Student: Which surface of the target does this binder cover? The target is a MORN repeat-containing protein from a Bacteroidales bacterium, and the binder is an 88-residue minibinder.

Target: MKTFYLTIGLILFVSISSLKAQDSCKVLVKNLQGAYNGGCKKGLAHGKGTANGVDSYEGSFKKGYPNGRGKYIWSTGAVYNGSWEMGVRNGEGTYAFIENGKEIIQDGIWKNDKYVGPKPILPRIIQKTNINSASFVRTGDGNSITIKITMNGVSQSVEDFSMSASSGTEFSNGVSIGFRGIGFPFTCKINFKSWNQMKSVLFDRKLEFEITQPGGWELKIEN

Starting binder: SIEELLREMEELAEAYEAAGETSGAFTAGVYRERLRRASPEEQLLVLRAFRRYLVVFPAESDSEEVSRRREEVLRAVEAARREVERSR

This is the structural model for those sequences.
Amino acid sequence: MKTFYLTIGLILFVSISSLKAQDSCKVLVKNLQGAYNGGCKKGLAHGKGTANGVDSYEGSFKKGYPNGRGKYIWSTGAVYNGSWEMGVRNGEGTYAFIENGKEIIQDGIWKNDKYVGPKPILPRIIQKTNINSASFVRTGDGNSITIKITMNGVSQSVEDFSMSASSGTEFSNGVSIGFRGIGFPFTCKINFKSWNQMKSVLFDRKLEFEITQPGGWELKIEN
Amino acid sequence: SIEELLREMEELAEAYEAAGETSGAFTAGVYRERLRRASPEEQLLVLRAFRRYLVVFPAESDSEEVSRRREEVLRAVEAARREVERSR
């Protein structure tokens, strides 16, 4: 009597039981639940790993969730590659999908699983003299820049103020100054004098910068 | 053909692994398995999704073997797509 075919049957069941070890480390995203291979901490997916459920994911995990850099592949064929924070898309990333037969790409910044817009191209400071800080914020679509000059968070009085720019029409409304109708790349030189906090020195202050990304902009000069 | 494309996708995954692109290798494996299991109705969706993936997400390394394999797979995907459309 030969037991050879019982041995073969046992080998197949050993393959099934090896899958049990992968299931001991939980992934807390429902559509990623299935086969997990990767790091584990306190029974939860942690560190680098791969998850294959209805959807697939490769990347970093924390406390059972996608967290850090990772690539998520939906069963529909959509793909997100980018940053994750506890199971939601957050930070820089690219999402490619099909909607109504049309291929769509959303490449840029994500917050709480929502696409915010393309990654900003930060303005370049060409020259900065006696300026404590200069910060730029893109406020949306448009072709304008608003400039505010502050000290300790409060509007600062200035002397001998002048600006020159590559394009646009200068404006002033008492609280803020700027340009409207600007073209890109936009370059600008700002010169003025203003007192230090103790009003003991009248500083000559200069800022020269370039903005390449079209839009509405705010520049805050803090002295 | 689908079978030829499946073989070329496996070779692409191997090229990714050799270049240290484990994420690319994983993704090629996911699409290969989905294509292998796809019904005739699902095949076009998988082929379009994989083509889009290759176009949108470049290789992470400067490996010439990976670049060459990606181009060959893109051509094979398009050929397979046309074949599936003709059989409809």

Tutor: It covers a stretch of beta strands and their connecting loops, mainly using its second and third helices. Every structure here is a model, and every outcome is a prediction rather than a measurement. Each candidate is compared with the parent, the best design so far.

Student: What does E to D at position 21 do?

Tutor: Binder E21 sits in a loop, with no lasting target contact. The swap is predicted to stabilize the complex, so this candidate becomes the parent. D21 makes no lasting contact either, leaving the gain unexplained.

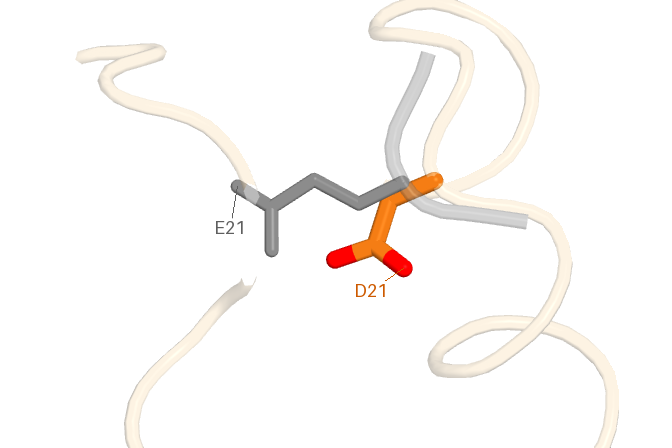
E to D at position 21, with the old side chain gray and the new orange; target residues, otherwise blue, are too distant to appear. These views use one predicted model apiece and draw its polar contacts as dashes; a bond that most other predictions lack is treated as absent in the text.

Student: And T to W at position 27?

Tutor: T27, in helix 2, hydrogen-bonds to target K71 and rests against K71 and I73. The candidate scores far below the parent and has no reliable modeled pose. Tryptophan probably crowds the site while sacrificing the hydroxyl's bond.

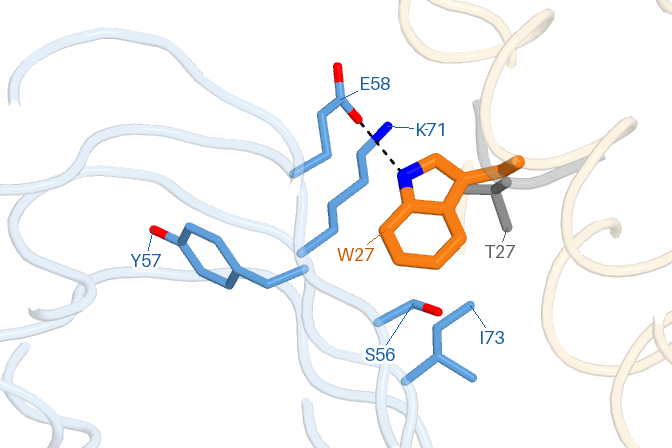
T to W at position 27, with target S56, Y57, E58, K71 and I73.

Student: What about R to Y at position 37?

Tutor: R37, also in helix 2, has no steady partner on the target. This candidate is predicted to bind far worse. Tyrosine finds no partner either, so the contacts don't explain the drop.

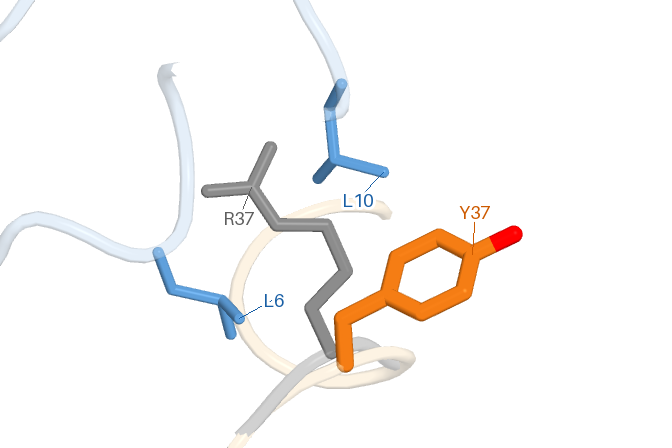
R to Y at position 37, with the old binder overlaid on the new pose, near target L6 and L10.

Student: How does A to S at position 49 fare?

Tutor: A49, in helix 3, lies against target G77. The candidate scores about level with the parent, so alanine stays. Serine keeps that contact and hydrogen-bonds to the G77 backbone, while binder Y31 gains packing with target I73 and binder R34 bonds to target S56. The new bonds may only repay the cost of shedding water.

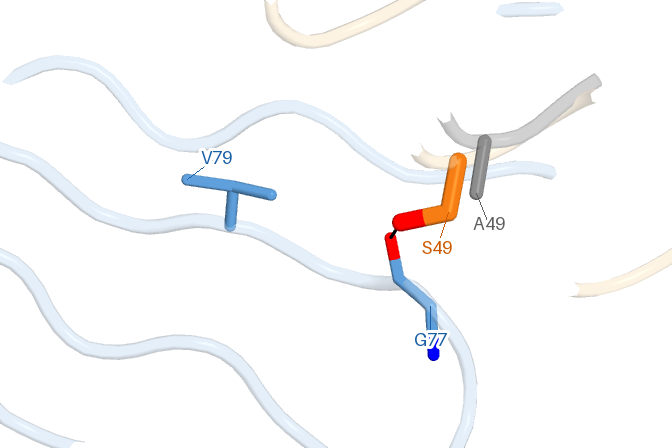
A to S at position 49, with target G77 and V79.

Student: And Y to E at position 31?

Tutor: In the parent, Y31 of helix 2 just grazes target I73, G77 and V79. The swap is predicted to destabilize the complex greatly, and no dependable pose emerges. A carboxylate probably suits this largely nonpolar patch poorly.

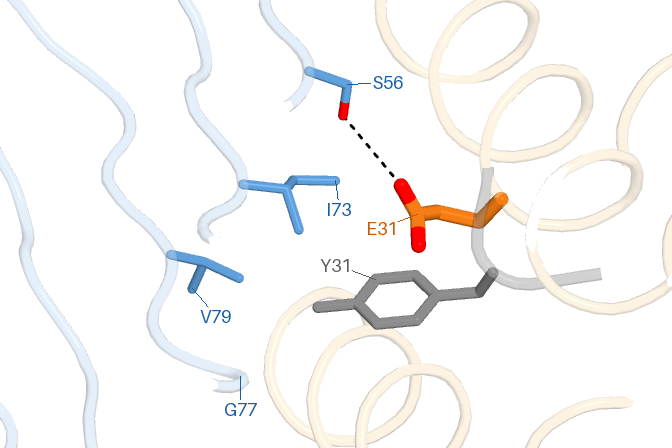
Y to E at position 31, with target S56, I73, G77 and V79.

Student: What happens with F to W at position 26?

Tutor: F26, in helix 2, lies across target T50, N52, S56, Y57 and E58. Tryptophan is superior by the score and is carried forward. It trades N52 for target I73, which also gains contact with binder Y31 and loses it with binder T27. The broader ring may cover these strands more fully.

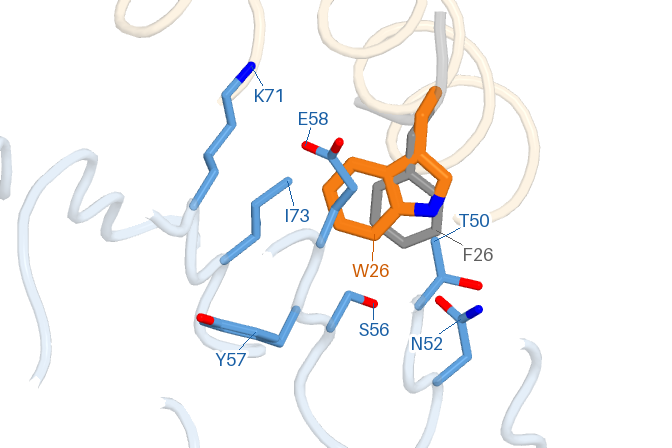
F to W at position 26, with target T50, N52, S56, Y57, E58, K71 and I73.

Student: What about S to G at position 23?

Tutor: S23, in helix 2, hydrogen-bonds to target E58 and K71. The candidate is predicted to bind worse. Glycine only brushes those residues, so the missing hydroxyl is a likely cause, perhaps along with a more flexible helix.

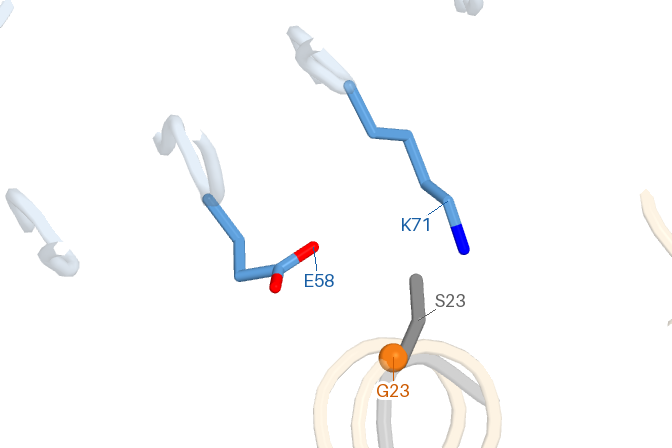
S to G at position 23, with target E58 and K71.

Student: And L to W at position 45?

Tutor: L45, in helix 3, scarcely reaches target S75 and T76. The swap scores below the parent. Tryptophan does settle against both, but its bulk may be awkward beside these small polar residues. More contact need not help.

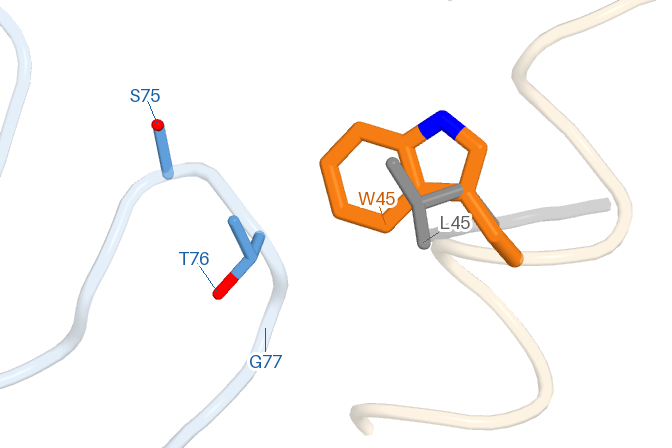
L to W at position 45, with target S75, T76 and G77.

Student: What does F to Y at position 57 do?

Tutor: F57, in a binder loop, nestles against target V79, N81, T94 and A96. Tyrosine is inferior by the score. It keeps those contacts and adds hydrogen bonds to the backbone of V79 and T94, but these may not repay the burial of its hydroxyl.

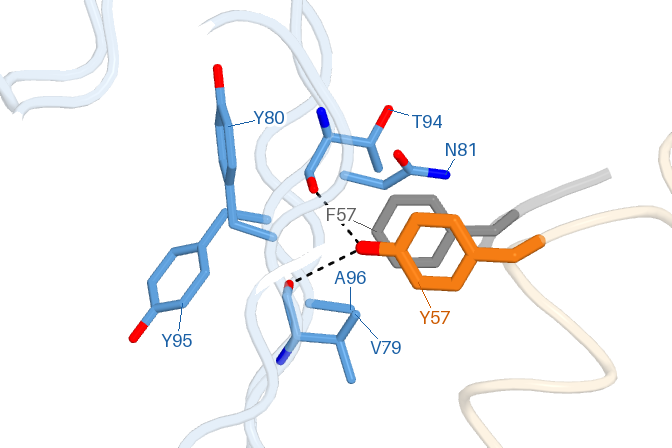
F to Y at position 57, with target V79, Y80, N81, T94, Y95 and A96.

Student: How about Y to F at position 31?

Tutor: Y31 now leans on target I73. This candidate is predicted to bind better and becomes the parent. F31 engages both I73 and V79 of the target. Together with the glutamate result, this suggests that the patch prefers a nonpolar side chain.

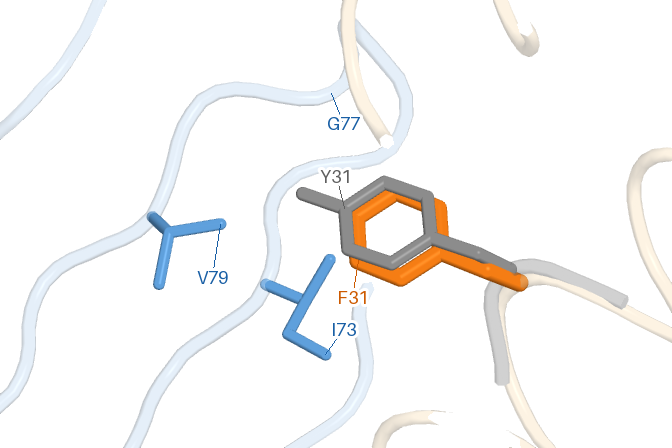
Y to F at position 31, with target I73, G77 and V79.

Student: And F to I at position 50?

Tutor: F50, in helix 3, makes no sustained target contact. The score is essentially unchanged, and phenylalanine stays. Isoleucine also remains off the target. Elsewhere, binder R48 meets target I98 and binder R52 gains a salt bridge with target E103, without evident benefit.

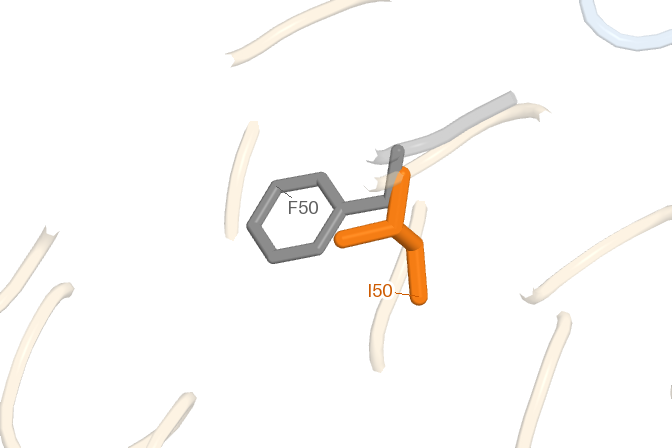
F to I at position 50, with no target residue near enough to draw.

Student: What happens with W to L at position 26?

Tutor: W26 spans target T50, S56, Y57, E58 and I73. Leucine scores far below it, and the binder cannot be placed with confidence. A smaller, branched side chain probably cannot replace the ring's flat surface.

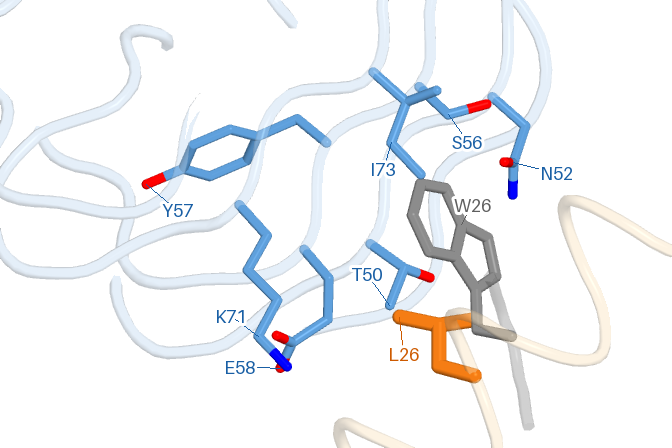
W to L at position 26, with target T50, N52, S56, Y57, E58, K71 and I73.

Student: What about E to D at position 14?

Tutor: E14, in helix 1, has no persistent target contact. The candidate is predicted to bind about as well as the parent, which is retained. Aspartate likewise makes no contact and keeps the charge, which may be why little changes.

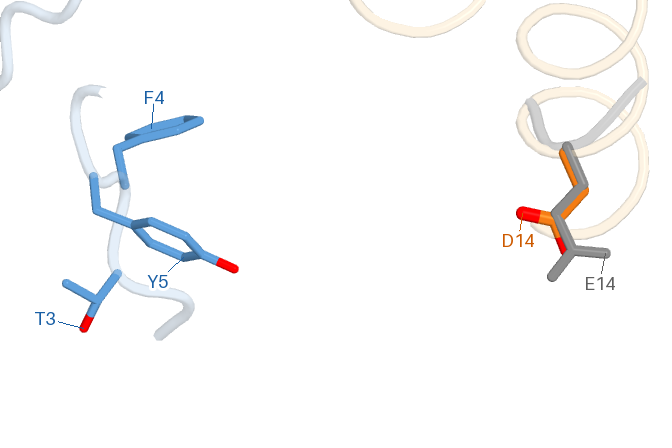
E to D at position 14, with target T3, F4 and Y5.

Student: And W to Y at position 26?

Tutor: W26 still covers target T50, S56, Y57, E58 and I73. Tyrosine is far inferior by the score and yields no trustworthy pose. Since phenylalanine fits here in earlier parents, smaller size alone seems insufficient as a reason; the hydroxyl may be poorly accommodated.

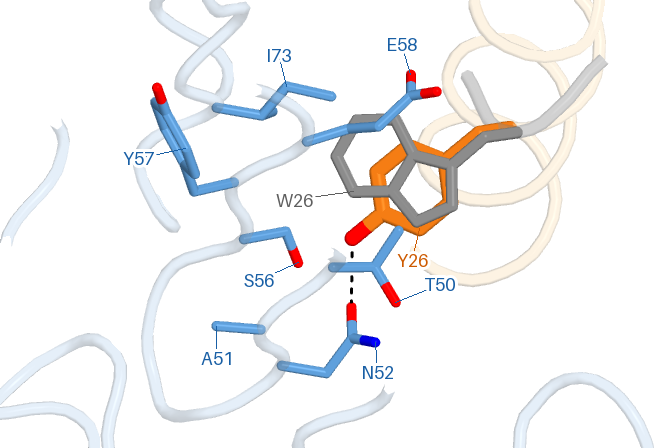
W to Y at position 26, with target T50, A51, N52, S56, Y57, E58 and I73.

Student: How does F to L at position 57 fare?

Tutor: F57 sits against target V79, N81, T94 and A96. The swap is predicted to destabilize the complex severely. Leucine retains only V79 and N81. Binder T27 also loses its hold on target K71, and binder Y53 leaves target V79, suggesting that the ring helps seat the wider interface.

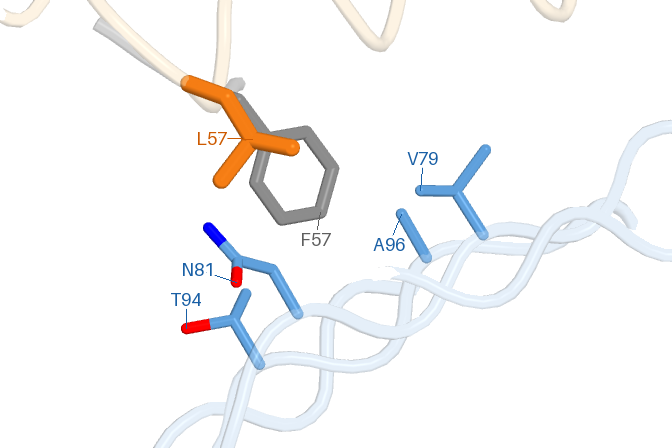
F to L at position 57, with target V79, N81, T94 and A96.

Student: Which design comes out best overall?

Tutor: The one combining E to D at position 21, F to W at position 26 and Y to F at position 31. It scores far above the start, and its interface is modeled with confidence.

Final binder: SIEELLREMEELAEAYEAAGDTSGAWTAGVFRERLRRASPEEQLLVLRAFRRYLVVFPAESDSEEVSRRREEVLRAVEAARREVERSR

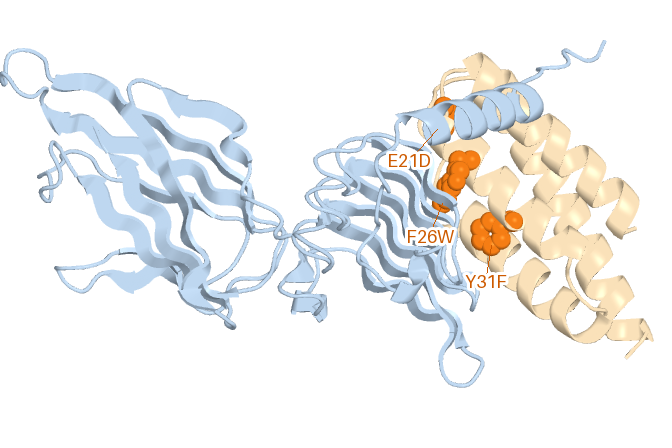
The final complex, with the target pale blue, the binder pale orange and side chains that differ from the start as orange spheres.

Student: So what does this target want from a binder?

Tutor: The predictions favor aromatic rings without hydroxyls at binder positions 26, 31 and 57: tryptophan at 26 reaching target I73, phenylalanine at 31 over I73 and V79, and phenylalanine at 57 extending to T94 and A96. They also favor small hydrogen-bonding residues at binder positions 23 and 27, facing target K71, and, for unclear reasons, D21 and R37.

In the model, binder Y53 also bonds to target K71, binder R34 and R52 bond to the target's backbone, and binder R51 pairs with target E103. Binder V30 and V56 add nonpolar contact, though no swap tests these supporting positions.

The predictions argue against leucine or tyrosine at 26 and 57, negative charge at 31, glycine at 23, and tryptophan at 27 or 45.